# Nanobody recognition of a death-on-curing family toxin

The target was a type II toxin-antitoxin system toxin of the death-on-curing family, from Enterobacteriaceae.

Target sequence: MRHISPEELIALHDANINRYGGLPGMSDPGRAEAIIGRVQASVAYEEITDLFEVSATYLVATARGHIFNDANKRTALNSALLFLRRNGVQV

Starting nanobody, numbered sequentially along the chain: QVQLQESGGGLVQPGGSLRLSCAASGRIPDLNIMSWFRQAPGKEREFVAVAVFEFGLKFYADSVQGRFTVSRDDAKNTVYLQMNSLKPEDTAVYYCAIELFDDYGFGTRYWGQGTQVTVSA

All structures and binding effects described here were predicted from computer models of the interface, not measured.

1. The first mutant combined F106L and T108S in the nanobody's CDR3 loop, where Phe106 had grazed target Arg38 and Thr108 had grazed target Glu46. Predicted binding was essentially unchanged, and the starting design was retained. The mutant could not be placed reliably on the target, so the result said little about either smaller side chain.

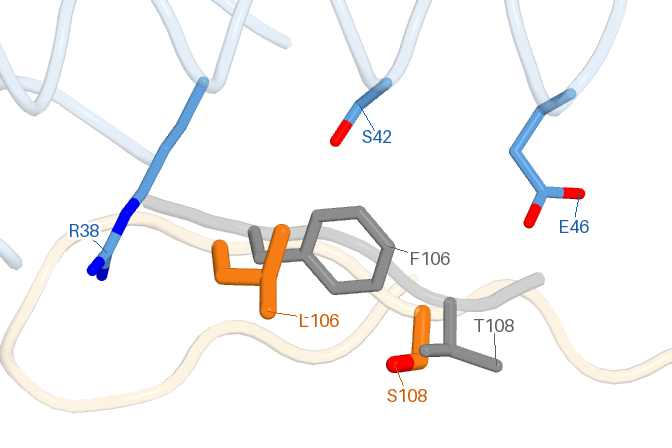
The F106L and T108S changes with target Arg38, Ser42 and Glu46, showing old side chains in gray, new ones in orange and target residues in blue. Each close-up shows one of several predicted models, with close polar atoms joined by dashes; only those that persist from model to model count as bonds in the text.

2. F55W enlarged a CDR2 ring that had rested against target Leu59, Ala63 and Lys73. The change was predicted to be harmful, and Phe55 stayed. The larger indole may have been hard to accommodate, but without a trustworthy model of the bound mutant this remained a conjecture.

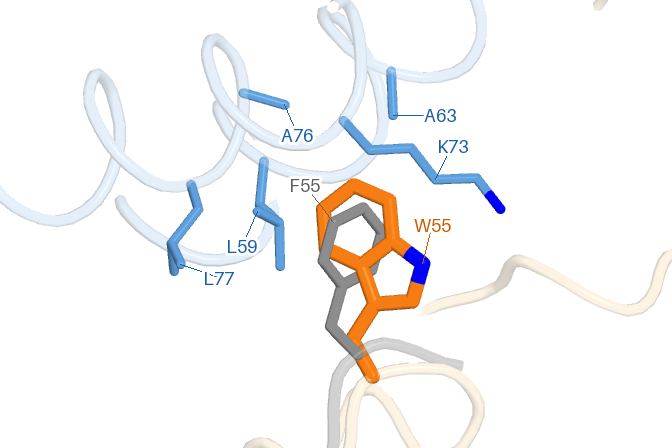
The F55W change with target Leu59, Ala63, Lys73, Ala76 and Leu77.

3. E99Q replaced an acid with an amide at a CDR3 position that had only brushed target Ser42, Ile48 and Thr57. Predicted binding was much stronger, and this mutant became the best design so far. Gln99 formed a hydrogen bond to target Thr57. Glutamine has nearly the shape of glutamate, but it can donate hydrogen bonds and costs less to withdraw from water, which probably suited these uncharged neighbors.

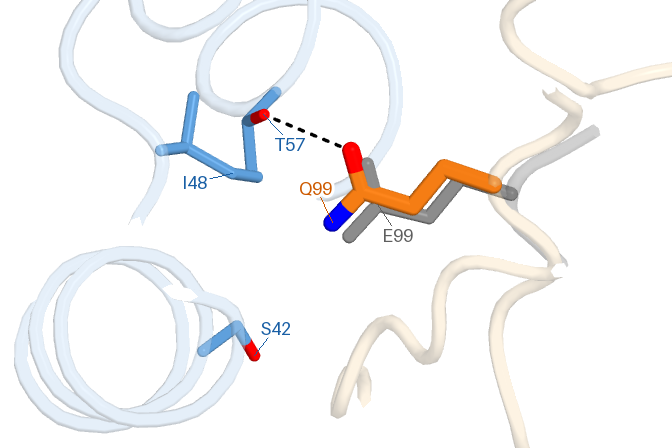
The E99Q change with target Ser42, Ile48 and Thr57.

4. F101L removed a CDR3 ring that had lain against target Thr57, Val60, Ala61 and Arg64, while its backbone hydrogen-bonded to Arg64. The change was computed to be favorable and was carried forward with E99Q. Leu101 kept the Val60 and Ala61 contacts and the hydrogen bond. It gave up the other packing, and nanobody Leu31 and Arg109 lost packing with target Arg64 and Glu46, respectively. The contacts alone did not explain the gain, though leucine may have fitted the helix surface with less strain.

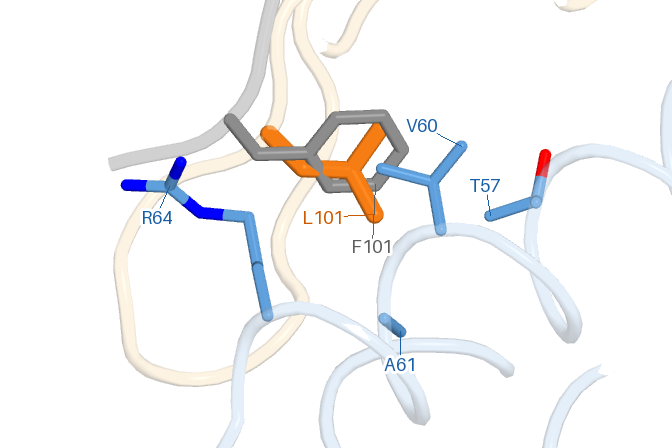
The F101L change with target Thr57, Val60, Ala61 and Arg64.

5. G105L added a side chain to a CDR3 glycine that had made glancing contact with target Arg38, Val39, Ser42 and Ala61. Predicted binding was sharply reduced, and the glycine was kept. Leu105 found no stable partner. The nanobody also lost the Gln99 hydrogen bond to target Thr57, and both the Asp102 backbone hydrogen bond and the Asp103 salt bridge to target Arg64. The loop probably needed glycine's small size or backbone freedom to lie close to the toxin.

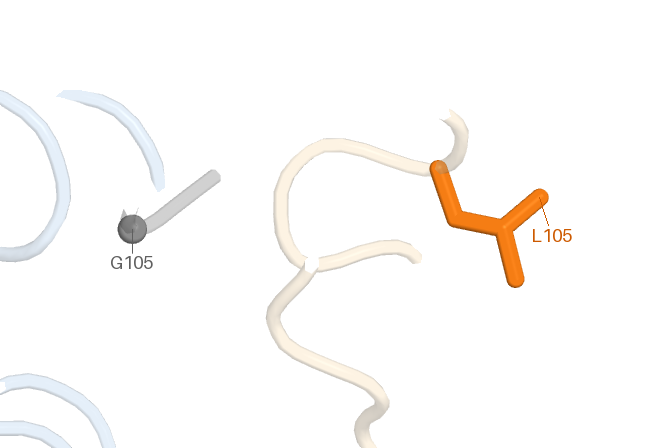
The G105L change, with the earlier nanobody superimposed on the mutant's pose.

6. D102N neutralized a CDR3 aspartate that had formed a salt bridge with target Arg38 and a backbone hydrogen bond to target Arg64. This was predicted to be very harmful and was not adopted. Asn102 merely skimmed Arg64, and nanobody Phe106 came away from target Arg38, Ser42 and Tyr45, although Arg109 regained contact with target Glu46. Since asparagine is about the size of aspartate, the missing charge was the likely cause.

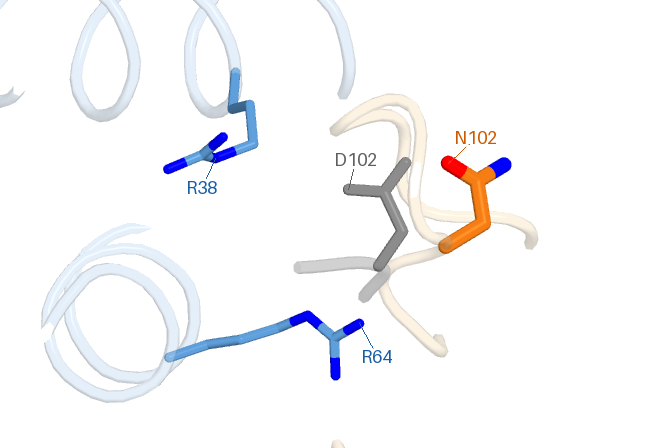
The D102N change with target Arg38 and Arg64.

7. D102E kept the charge of the aspartate that had bridged to target Arg38, but extended it by a methylene group. Predicted binding was much weaker, so Asp102 remained. Glu102 reached Arg38 only through a backbone hydrogen bond. Nanobody Gln99 switched its hydrogen bond from target Thr57 to Ser42, while Phe106 and Gly107 lost their hold on Ser42. The salt bridge apparently depended on side-chain length as well as charge.

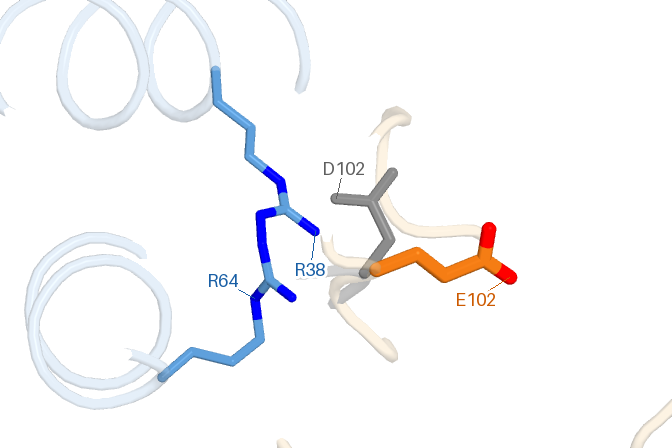
The D102E change with target Arg38 and Arg64.

8. F55I and G107Y were made together. Nanobody Phe55 had contacted target Leu59, Ala63 and Lys73, and the backbone of Gly107 in CDR3 had hydrogen-bonded to target Ser42. The pair was computed to be highly unfavorable and was discarded. Ile55 reached only Leu59. Tyr107 kept the hydrogen bond and pressed against target Ser42, Thr57 and Ala61, but nanobody Leu101 lost its contacts with target Val60, Ala61 and Arg64. Tyrosine may have crowded the leucine out, although the effects of the two changes could not be separated.

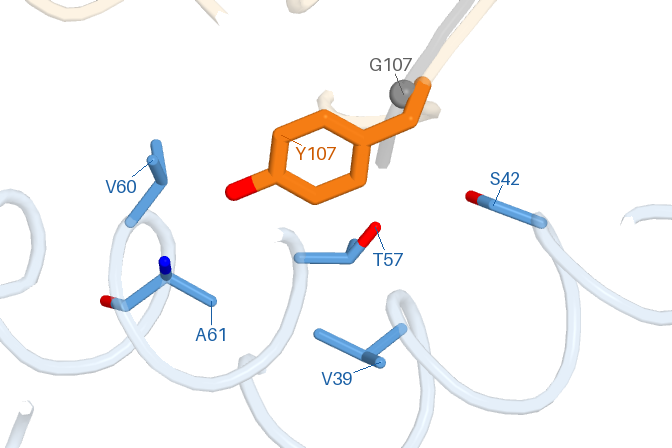
The G107Y change with target Val39, Ser42, Thr57, Val60 and Ala61.

9. D103Q put a longer, neutral side chain in place of the CDR3 aspartate that had formed a salt bridge with target Arg64. Predicted binding was reduced, and the aspartate stayed. Gln103 made only faint contact with Arg64. Nanobody Leu31 settled back against that arginine, but this nonpolar contact seemed a poor substitute for a charge pair.

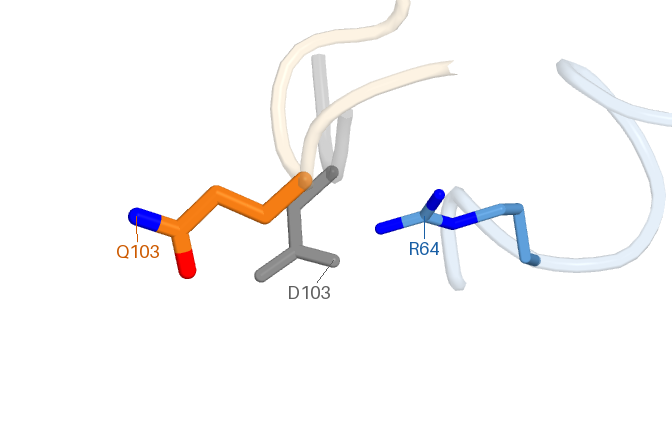
The D103Q change with target Arg64.

10. T108E introduced an acid where the nanobody's threonine had lightly touched target Glu46. The change was predicted to be strongly harmful and was dropped. Glu108 remained at the fringe of Glu46, while neighboring Arg109 lost its hydrogen bond to that target residue's backbone. The Asp102 backbone bond to target Arg64 and the Phe106 contact with target Tyr45 also disappeared. Repulsion between the glutamates may have shifted the loop.

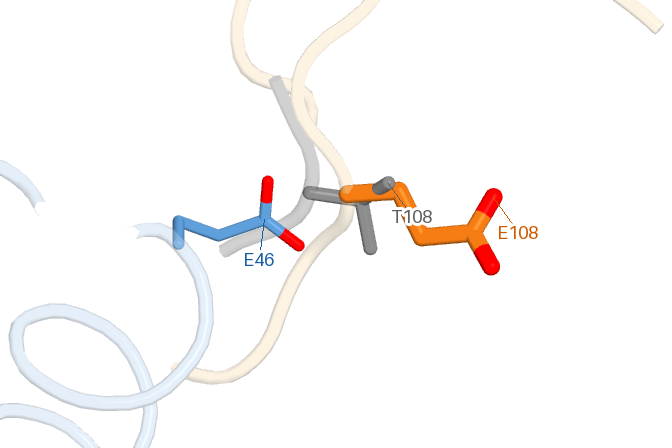
The T108E change with target Glu46.

11. G107P placed a rigid ring at the glycine whose backbone had hydrogen-bonded to target Ser42. Predicted binding was weaker, and the mutant was set aside. Pro107 preserved that bond and added packing against target Ser42 and Thr57. However, target Arg64 lost its hydrogen bonds to the nanobody backbone at Leu101 and Asp102, along with its salt bridge to Asp103, gaining only packing from Leu31 and Leu101. Proline's bulk or restricted backbone probably moved the earlier part of the loop out of position.

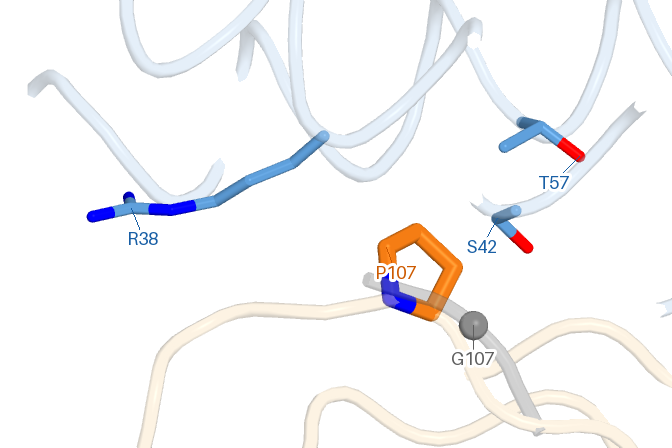
The G107P change with target Arg38, Ser42 and Thr57.

12. D102F offered an aromatic ring in place of the carboxylate that had paired with target Arg38. It was computed to be very unfavorable and was not kept. Aromatic rings can stack against arginine, but Phe102 hardly met Arg38, and nanobody Arg109 lost its hydrogen bond to the backbone of target Glu46. New contacts from Asp30 and Leu31 in CDR1 to target Arg64 apparently could not make up for the lost salt bridge.

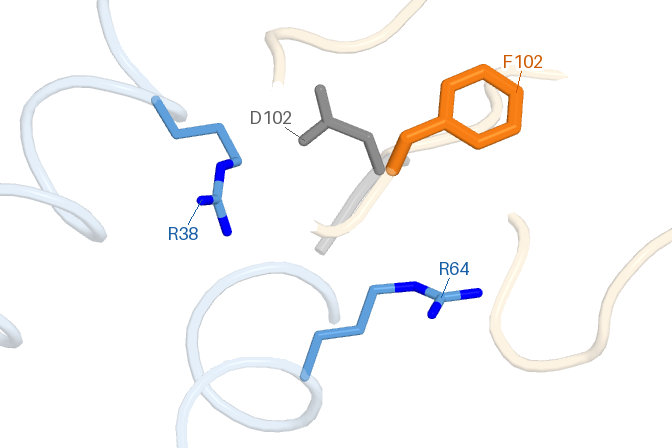
The D102F change with target Arg38 and Arg64.

13. D102E and G107P were next combined, replacing the aspartate that had engaged target Arg38 and Arg64 and the glycine that had bonded to target Ser42. Predicted binding was greatly reduced, and neither change was adopted. Glu102 formed a salt bridge with Arg64 but only a backbone hydrogen bond with Arg38, and Pro107 leaned on Ser42 without bonding to it. Nanobody Gln99 lost target Thr57, and Phe106 left Arg38 and Ser42. A bridge to the other arginine did not appear to compensate for the rearranged loop.

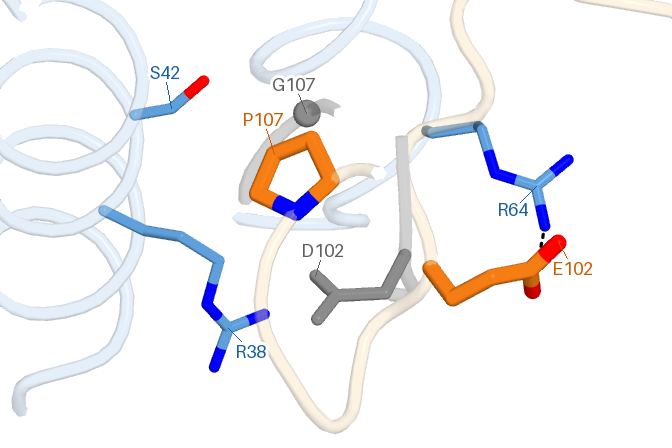
The D102E and G107P changes with target Arg38, Ser42 and Arg64.

14. L101T substituted a small polar residue for the leucine that had covered target Val60 and Ala61 and hydrogen-bonded through its backbone to target Arg64. Predicted binding was far weaker, so Leu101 was retained. Thr101 touched Val60 and Arg64 but lost Ala61 and the hydrogen bond. Hydrogen bonds from nanobody Gln99, Gly107 and Arg109 also broke, although Ser35 and Val50 gained contacts with target Glu53. Threonine was probably too short and polar for a patch that both leucine and phenylalanine had spanned.

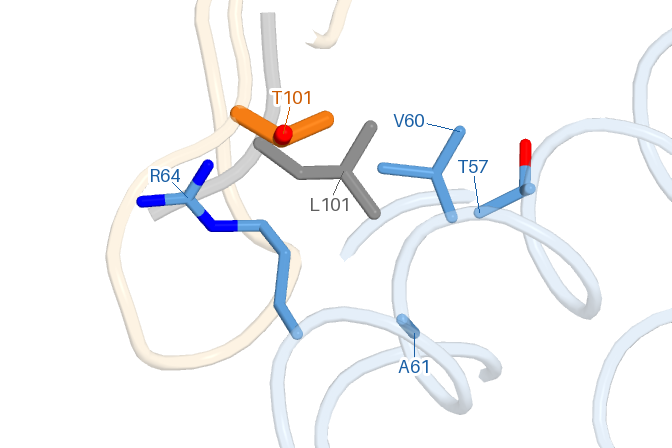
The L101T change with target Thr57, Val60, Ala61 and Arg64.

15. D102Y exchanged the acidic partner of target Arg38 for a ring bearing a hydroxyl. The change was predicted to be harmful, and Asp102 again stayed. Tyr102 only grazed Arg38, and nanobody Gln99, Phe106 and Arg109 each lost an interaction, while Asp30 and Leu31 engaged target Arg64. The penalty was milder than with phenylalanine, for reasons the contacts did not reveal. Every replacement at this position had lost the Arg38 salt bridge, the likely common cause.

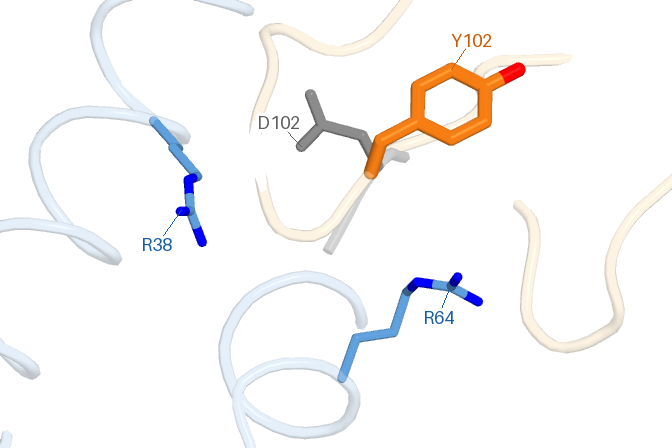
The D102Y change with target Arg38 and Arg64.

16. I33V and G107A removed a methyl group from CDR1 and added one to CDR3. Nanobody Ile33 had contacted target Ala56, Thr57 and Val60, and Gly107 had hydrogen-bonded to target Ser42. Predicted binding was improved, and both changes were kept. Val33 held Ala56 and Val60 but released Thr57, and Ala107 preserved the backbone bond. Nanobody Leu31, Phe55 and Gln99 gained packing against target Arg64, Ala76 and Ile48, respectively, while the Asp102 backbone bond to Arg64 and the Phe106 contact with target Tyr45 were lost. The surfaces may have settled together more comfortably, but neither change was tested alone.

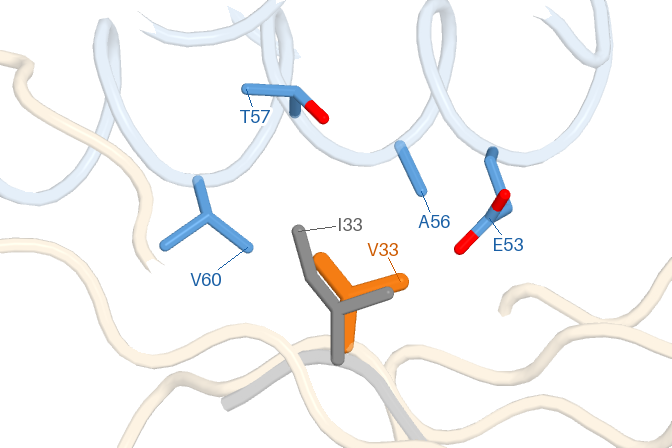
The I33V change with target Glu53, Ala56, Thr57 and Val60.

The best design overall was mutant 16, which carried I33V, E99Q, F101L and G107A. Its modelled interface was confident, and its predicted binding was much stronger than that of the starting nanobody.

Final sequence: QVQLQESGGGLVQPGGSLRLSCAASGRIPDLNVMSWFRQAPGKEREFVAVAVFEFGLKFYADSVQGRFTVSRDDAKNTVYLQMNSLKPEDTAVYYCAIQLLDDYGFATRYWGQGTQVTVSA

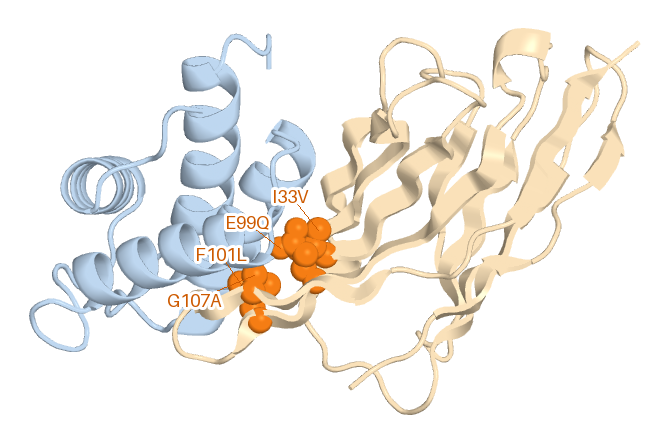
The final complex, with the target in pale blue, the nanobody in pale orange and the side chains that differ from the start as orange spheres.

The predictions favored a binder that covered the target's nonpolar helical face with hydrophobic side chains. Nanobody Val33, Val52 and Leu101 converged on target Val60, while Phe55 spanned target Leu59, Ala63, Lys73 and Ala76. Leucine was preferred to phenylalanine or threonine at position 101, and phenylalanine to tryptophan at 55. Nanobody Phe47, Val50 and Phe59 surrounded target Phe52, but these positions were never varied.

The favored polar contacts came mainly from CDR3. Aspartates at 102 and 103 paired with target Arg38 and Arg64, respectively, a neutral glutamine at 99 bonded to target Thr57, and the untested Arg109 bridged to target Glu53. The loop appeared to need small residues where it ran past target Val39 and Ser42, with glycine at 105 and glycine or alanine at 107. The predictions argued against bulk at 105, proline at 107, an acid at 99 or beside target Glu46 at 108, and neutralizing either aspartate or lengthening the one at 102.